Engineer: The target is an FHA domain-containing protein from unclassified Chloroflexota.

Target sequence: MNIYAGIQTKAFLIVQRGEEIGEQIILDKQRTTIGRNTDNVIVLTDPRVSRYHAVIQLDPTNGQLSIIDLGSTNGVMVNDRQISRGLPYPLQPRNSIIIGQSVFKLQVRPEGYQPVRPPDRANDPNITQYLEMKRLFS

Starting binder: SNLEKMKKFVEKAKSEAYFNALFYFLKEEVPKLADSGESSEEIEKFAKLVKKKFKDFSPEYEDYGDILYNLIKEVIKKR

Computed backbone of the complex, before any changes:
Amino acid sequence: MNIYAGIQTKAFLIVQRGEEIGEQIILDKQRTTIGRNTDNVIVLTDPRVSRYHAVIQLDPTNGQLSIIDLGSTNGVMVNDRQISRGLPYPLQPRNSIIIGQSVFKLQVRPEGYQPVRPPDRANDPNITQYLEMKRLFS
Amino acid sequence: SNLEKMKKFVEKAKSEAYFNALFYFLKEEVPKLADSGESSEEIEKFAKLVKKKFKDFSPEYEDYGDILYNLIKEVIKKR
Repeated sequence: MNIYAGIQTKAFLIVQRGEEIGEQIILDKQRTTIGRNTDNVIVLTDPRVSRYHAVIQLDPTNGQLSIIDLGSTNGVMVNDRQISRGLPYPLQPRNSIIIGQSVFKLQVRPEGYQPVRPPDRANDPNITQYLEMKRLFS
Repeated sequence: SNLEKMKKFVEKAKSEAYFNALFYFLKEEVPKLADSGESSEEIEKFAKLVKKKFKDFSPEYEDYGDILYNLIKEVIKKR
């Protein structure tokens, strides 16, 4: 359970740049691994990314998110700072995480937040607007 | 032009439902500008327009504007 400012919250990464731009990755595990190897939670194909590059950890005692550079070749940046390898670096909402050419932005939202999602004809009230844009664009 | 049509959609945006639809519409259509005859200067102006419009709507939508901005900038880079 993620708690920021005394409110039950959900944390996720939004891919700002690199692979799969716009993807939202929910940080619901105690450990979210990032790397080139296919057994990572976040798999990056960028050759500048190490096979086991970094891990985002949720501290169960205080709900704090942190990131650890697992000894990567090219490092991890949080905002404008390259973080020390092997040491937990605390993450705050709106931090940018840079790994290779990928940029992720941390969002922390109230538990009931519904992220923007692709229109779905059956269940999305936004579908009418989207279909009209498509029709007018053609 | 398709860029001009996209600008009109962005300029009309006023509601949450519209911004949600606009995000997914632009995410799908913006990459196709790489094959267009539009100048990189005009595409850059469009990127800035999109970013500002989403940011001005609400803080929650700023992240989506930033995503679209980066996507549009990738179009210029590929040309």

Analyst: All structures and outcomes here are computed predictions, untested by experiment.

Engineer: The first round makes D63Q in the binder. Asp63 forms salt bridges with target Lys105 and Arg109, hydrogen-bonds to Gln107 and touches Ile14. Does the replacement cost us any binding?

Analyst: Yes, predicted binding falls, and the variant has no reliable placement. A longer, neutral side chain may fit this basic patch poorly. The starting design remains our reference, the best so far.

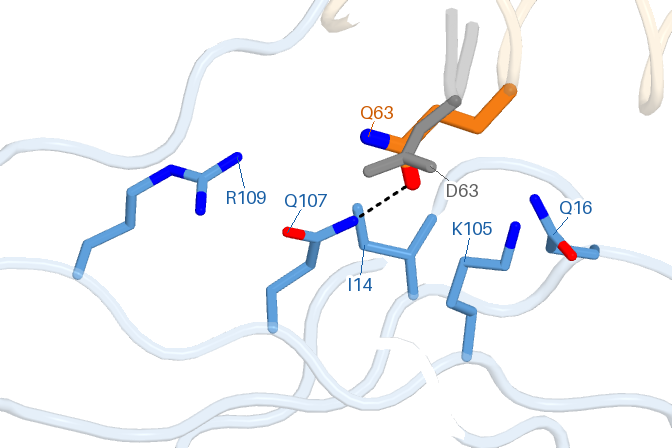
D63Q near target Lys105, Gln107 and Arg109, with the old side chain gray, the new one orange and target residues blue. The close-ups each come from a single predicted structure, whose polar contacts are dashed; the discussion ignores those that don't recur across predictions.

Engineer: Next is E28D/D63N/Y64L. Besides Asp63, this changes Glu28, which bonds with target Tyr130 and Lys134, and Tyr64, which hydrogen-bonds to target Gln24 and the Val116 backbone. Is this variant worse than the reference?

Analyst: No, it is predicted to be about equivalent, so the reference stays. Asp28 keeps target Tyr130 and pairs with Arg121 instead of Lys134. Asn63 loses the salt bridges but hydrogen-bonds to the target's Val116 backbone, while Leu64 rests against Val116 and Pro118. New contacts may offset the losses, so the charge at 63 seems dispensable in this combination.

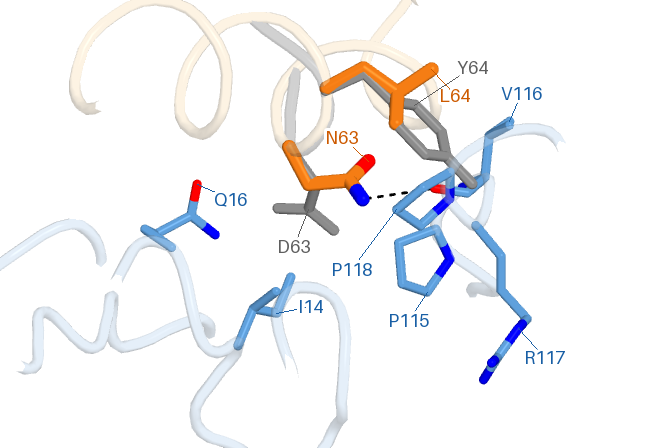
D63N/Y64L near target Ile14, Val116 and Pro118, with the old binder laid onto the new pose.

Engineer: In F9V/D63W/N70H, Asp63 changes alongside Phe9, which lies against target Met133, Leu136 and Phe137, and Asn70, which grazes target Gln16. Does that weaken or strengthen binding?

Analyst: It weakens predicted binding and leaves the pose uncertain. Valine may underfill the hydrophobic contact, or tryptophan may crowd the basic patch, but the effects can't be separated.

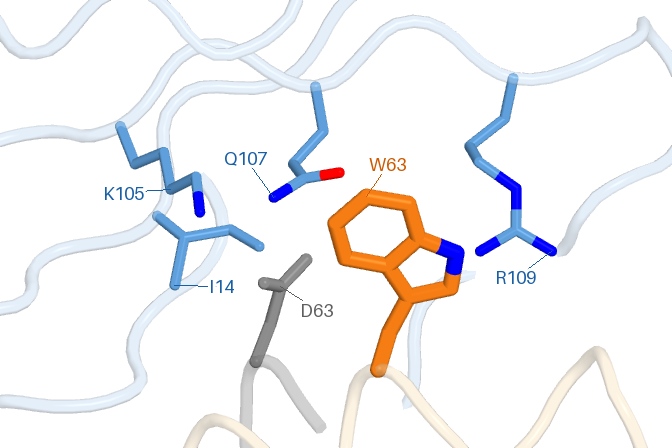
D63W beside target Ile14, Lys105, Gln107 and Arg109.

Engineer: Binder Ile67 sits against target Ile14. Does I67T cost us anything?

Analyst: Yes, the model loses binding and finds no dependable pose. Threonine is smaller and more polar, so it probably covers that hydrophobic side chain less well.

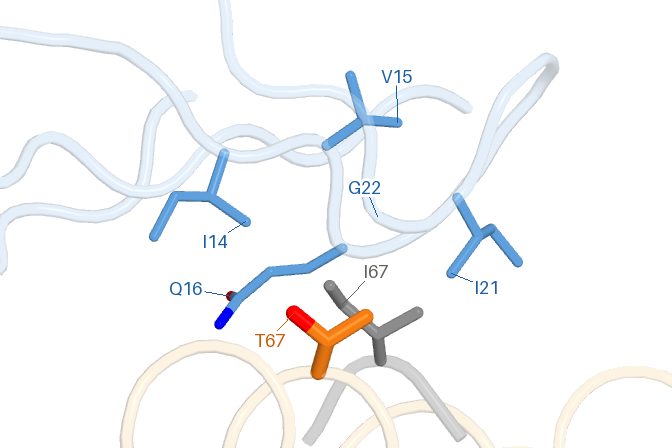
I67T near target Ile14, Gln16 and Ile21.

Engineer: Asn2, in the binder's first helix, touches target Phe137. Is the N2I variant a worse binder?

Analyst: No, it is computed to be on a par, and we keep Asn2. Ile2 also touches target Phe137, so extra hydrophobicity seems to add little here. Elsewhere, binder Asp63 loses its salt bridge to target Arg109, and binder Glu60 comes against that arginine.

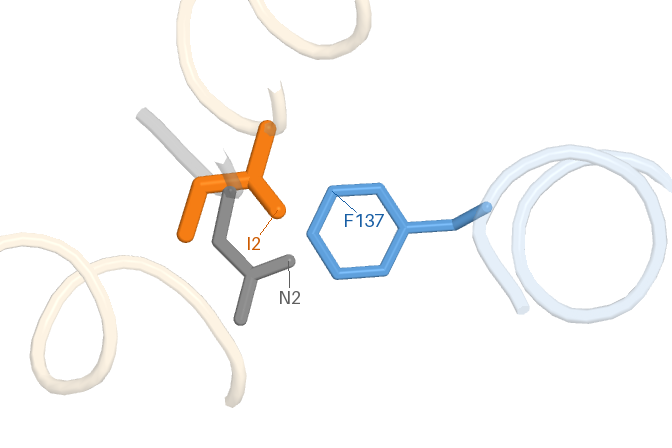
N2I beside target Phe137.

Engineer: Binder Leu71 has no consistent contact with the target. Does L71D weaken or strengthen binding?

Analyst: Predicted binding weakens, with no trustworthy pose. The contacts don't explain it, though a charge here might unsettle the binder's fourth helix.

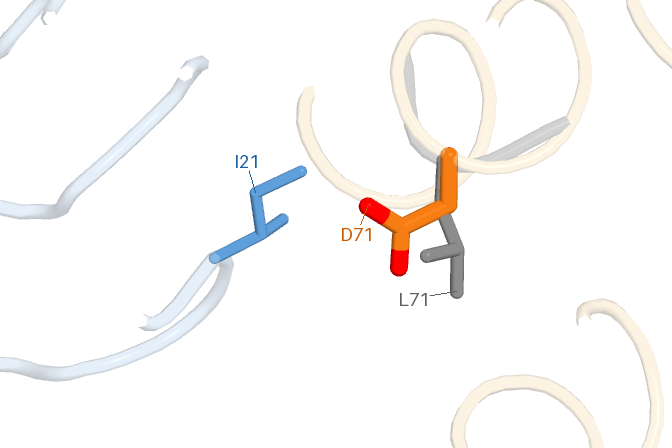
L71D near target Ile21, with the variant laid onto the earlier design's pose.

Engineer: Now A21L/D63N/D66W. Ala21 nestles against target Gln129, Tyr130 and Met133, while Asp63 and Asp66 both pair with target Lys105. Is there a cost?

Analyst: Yes, binding is predicted to drop, and the placement is unresolved. Asn63 was tolerated in different company, but here Lys105 loses both acidic partners. That, or the added bulk, could be responsible.

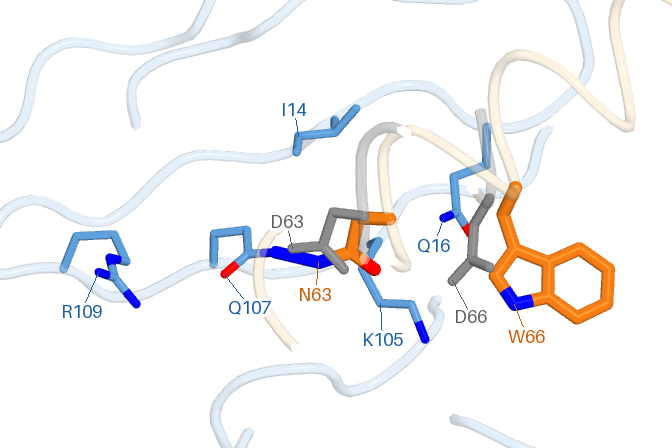
D63N/D66W near target Lys105, Gln107 and Arg109.

Engineer: Take A21Q alone, at that same spot beside target Gln129, Tyr130 and Met133. Is it worse than the reference?

Analyst: No, the prediction is roughly level, though doubtful because no reliable pose emerges. I can't say how glutamine fits, and Ala21 stays.

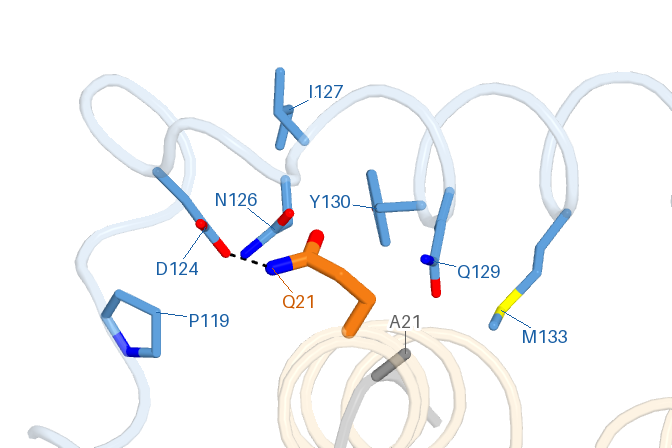
A21Q among target Asn126, Gln129, Tyr130 and Met133.

Engineer: Binder Met6 leans on target Phe137. Which way does M6D move binding?

Analyst: Toward weaker predicted binding, without a settled pose. A short, charged side chain is probably a poor partner for that aromatic ring.

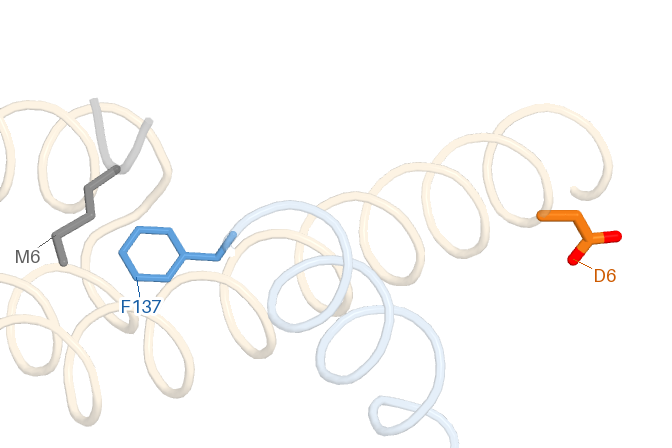
M6D near target Phe137, with the variant laid onto the earlier design's pose.

Engineer: Then comes K5M/M6F/K27R. Lys5 and Met6 both touch target Phe137, Lys5 also hydrogen-bonds to its backbone, and Lys27 just brushes target Ile21. Do we lose anything?

Analyst: No, predicted binding holds, although the pose is uncertain. Phenylalanine keeps position 6 hydrophobic, which may explain the tolerance. The reference is still the starting design.

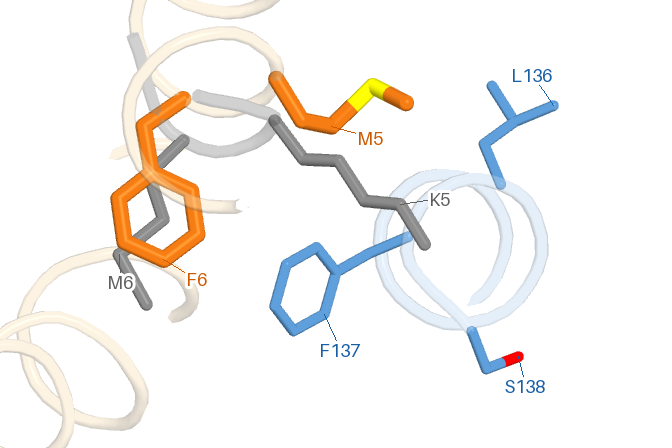
K5M/M6F near target Leu136, Phe137 and Ser138.

Engineer: Binder Tyr64 rests on target Val116 and hydrogen-bonds to its backbone and to Gln24. Is the Y64H variant worse?

Analyst: No, it is predicted to bind better, and becomes the reference. His64 fits against target Ile14, Gln24 and Val116 and hydrogen-bonds to the Gly22 backbone. Binder Asn20 also gains hydrogen bonds to target Asn126 and the Arg117 backbone, while binder Asp63 leaves target Ile14. The smaller polar ring may let the surfaces settle together more comfortably.

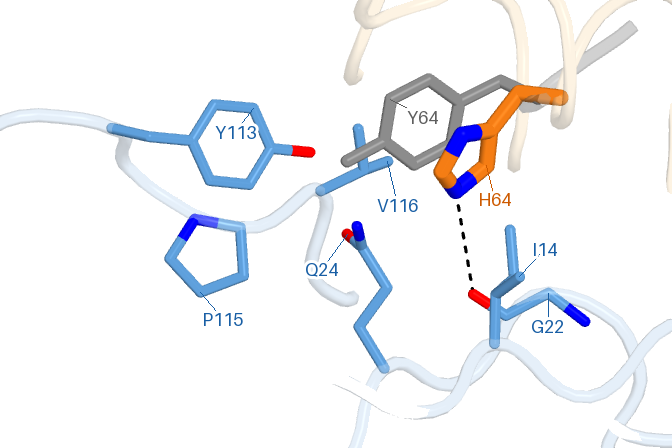
Y64H among target Ile14, Gly22, Gln24 and Val116.

Engineer: On that design, consider K14N/Y24W/E60Y. Lys14 is in a binder loop with no lasting target contact, Tyr24 lies along target Val116 to Pro119, and Glu60 touches target Arg109 and Tyr113. Does binding weaken or strengthen?

Analyst: It strengthens greatly in the prediction, and all three replacements carry forward. Trp24 keeps that loop, hydrogen-bonds to the target's Arg117 backbone and reaches Gly22, Glu23 and Tyr130. Tyr60 lies against target Arg109, Pro110 and Tyr113, with a backbone hydrogen bond to Arg109. Asn14 makes no regular contact. Broader aromatic packing could explain the gain, but this round can't assign credit.

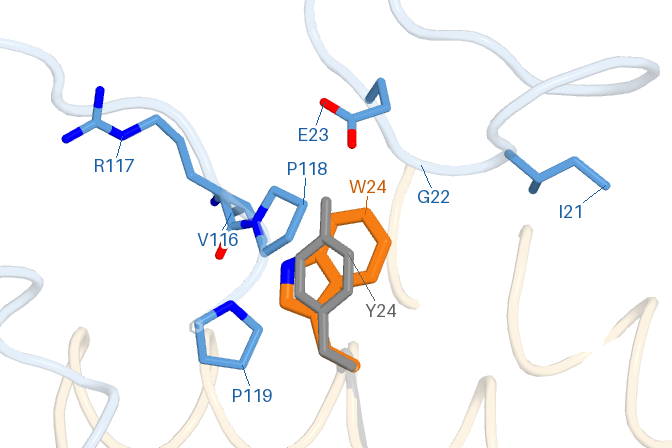
Y24W near target Gly22, Glu23 and Val116 to Pro119.

Engineer: Binder Asn2 still touches target Phe137. Does N2Y cost us binding?

Analyst: No, modelled binding is about unchanged, so Asn2 remains. Tyr2 meets the same ring, and as with isoleucine, this position near the chain's end seems indifferent.

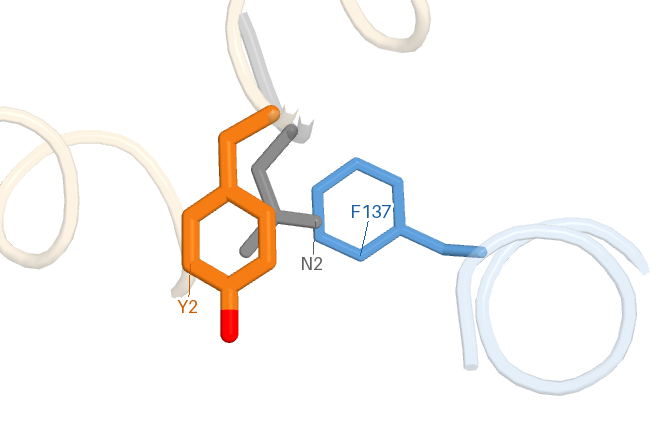
N2Y beside target Phe137.

Engineer: Next, W24F/K51R/H64P. Trp24 spans the target's Val116 to Pro119 loop and its neighbors, Lys51 has no persistent contact, and His64 bonds to the target's Gly22 backbone. Is the variant worse?

Analyst: Yes, far worse by prediction, with no credible pose, so we drop it. Proline could distort the fourth helix and can't supply histidine's hydrogen bond, but the other replacements may contribute.

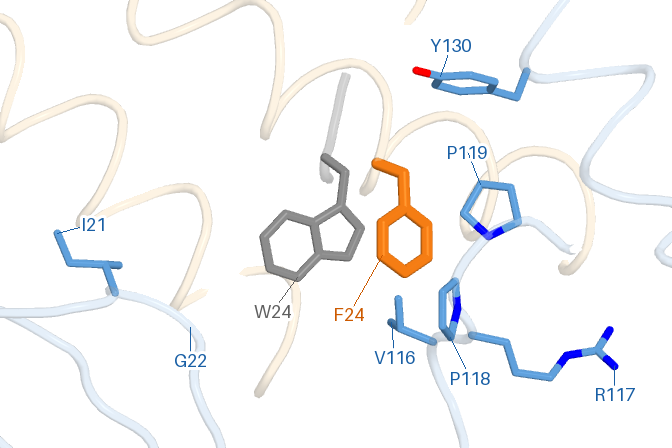
W24F near target Val116 to Pro119 and Tyr130.

Engineer: W24Y restores the binder's original residue where tryptophan touches that target loop, Gly22, Glu23 and Tyr130. Does it weaken or strengthen binding?

Analyst: It strengthens predicted binding, giving a new reference. Tyr24 touches only target Val116 to Pro119, and binder Asn20 regains a hydrogen bond to the target's Arg117 backbone that it lost when tryptophan came in. The smaller ring may leave Asn20 room. The earlier large gain therefore seems to come from K14N/E60Y, most plausibly Tyr60, which contacts the target.

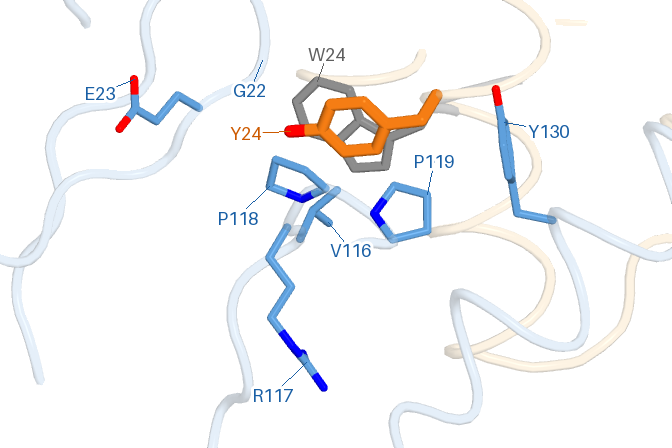
W24Y near target Val116 to Pro119, Gly22 and Tyr130.

Engineer: Now N2K/Y60K/H64D. Asn2 touches target Phe137, Tyr60 meets target Arg109, Pro110 and Tyr113, and His64 sits among target Ile14, Gly22, Gln24 and Val116. Does this cost us binding?

Analyst: Yes, the predicted loss is large, and no pose is dependable. Two rings give way to charges, and Lys60 might repel target Arg109, though no replacement is isolated. The reference stands.

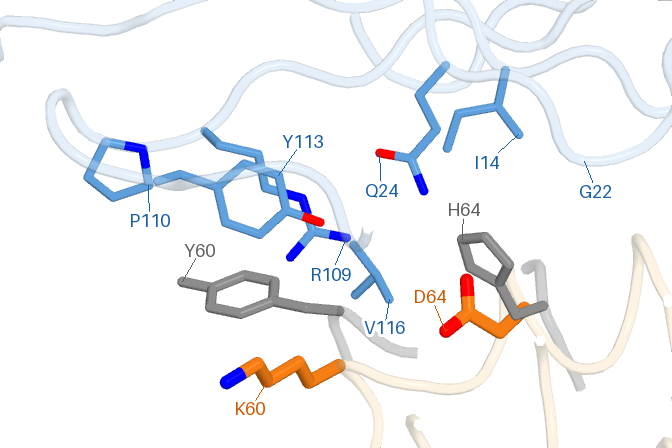
Y60K/H64D near target Ile14, Gly22, Arg109, Tyr113 and Val116.

Engineer: Which design is best overall?

Analyst: The one carrying K14N/E60Y/Y64H. It is predicted to bind far better than the start, with a confidently modelled interface.

Final binder: SNLEKMKKFVEKANSEAYFNALFYFLKEEVPKLADSGESSEEIEKFAKLVKKKFKDFSPYYEDHGDILYNLIKEVIKKR

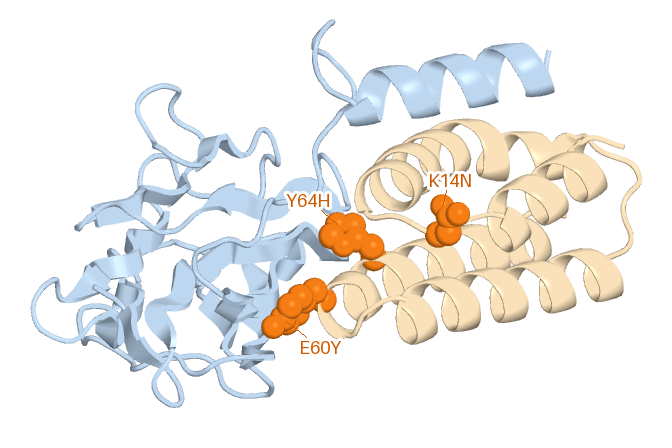
The final complex, with the target pale blue, the binder pale orange and side chains that differ from the start as orange spheres.

Engineer: What does this target want from a binder?

Analyst: The predictions favor hydrophobic cover for the target's helical Met133, Leu136 and Phe137, supplied by binder Met6, Phe9, Leu22 and Phe25, with Glu28 and Glu29 pairing with target Lys134. Along the target's Val116 to Pro119 loop, they prefer binder Tyr24 to tryptophan, with Asn20 hydrogen-bonding alongside.

Against the target's strands, they favor a compact polar ring at binder position 64, hydrophobic Ile67 over target Ile14, and Asp63 over glutamine near target Lys105. An aromatic at binder position 60, beside target Arg109, Pro110 and Tyr113, is probably valuable too, while position 2 offers little to gain.

They argue against aspartate at binder positions 6 or 71 and threonine at 67. On the weaker evidence of combined replacements, they also discourage removing both acids near target Lys105, putting proline at 64, or trading the rings at 60 and 64 for charges.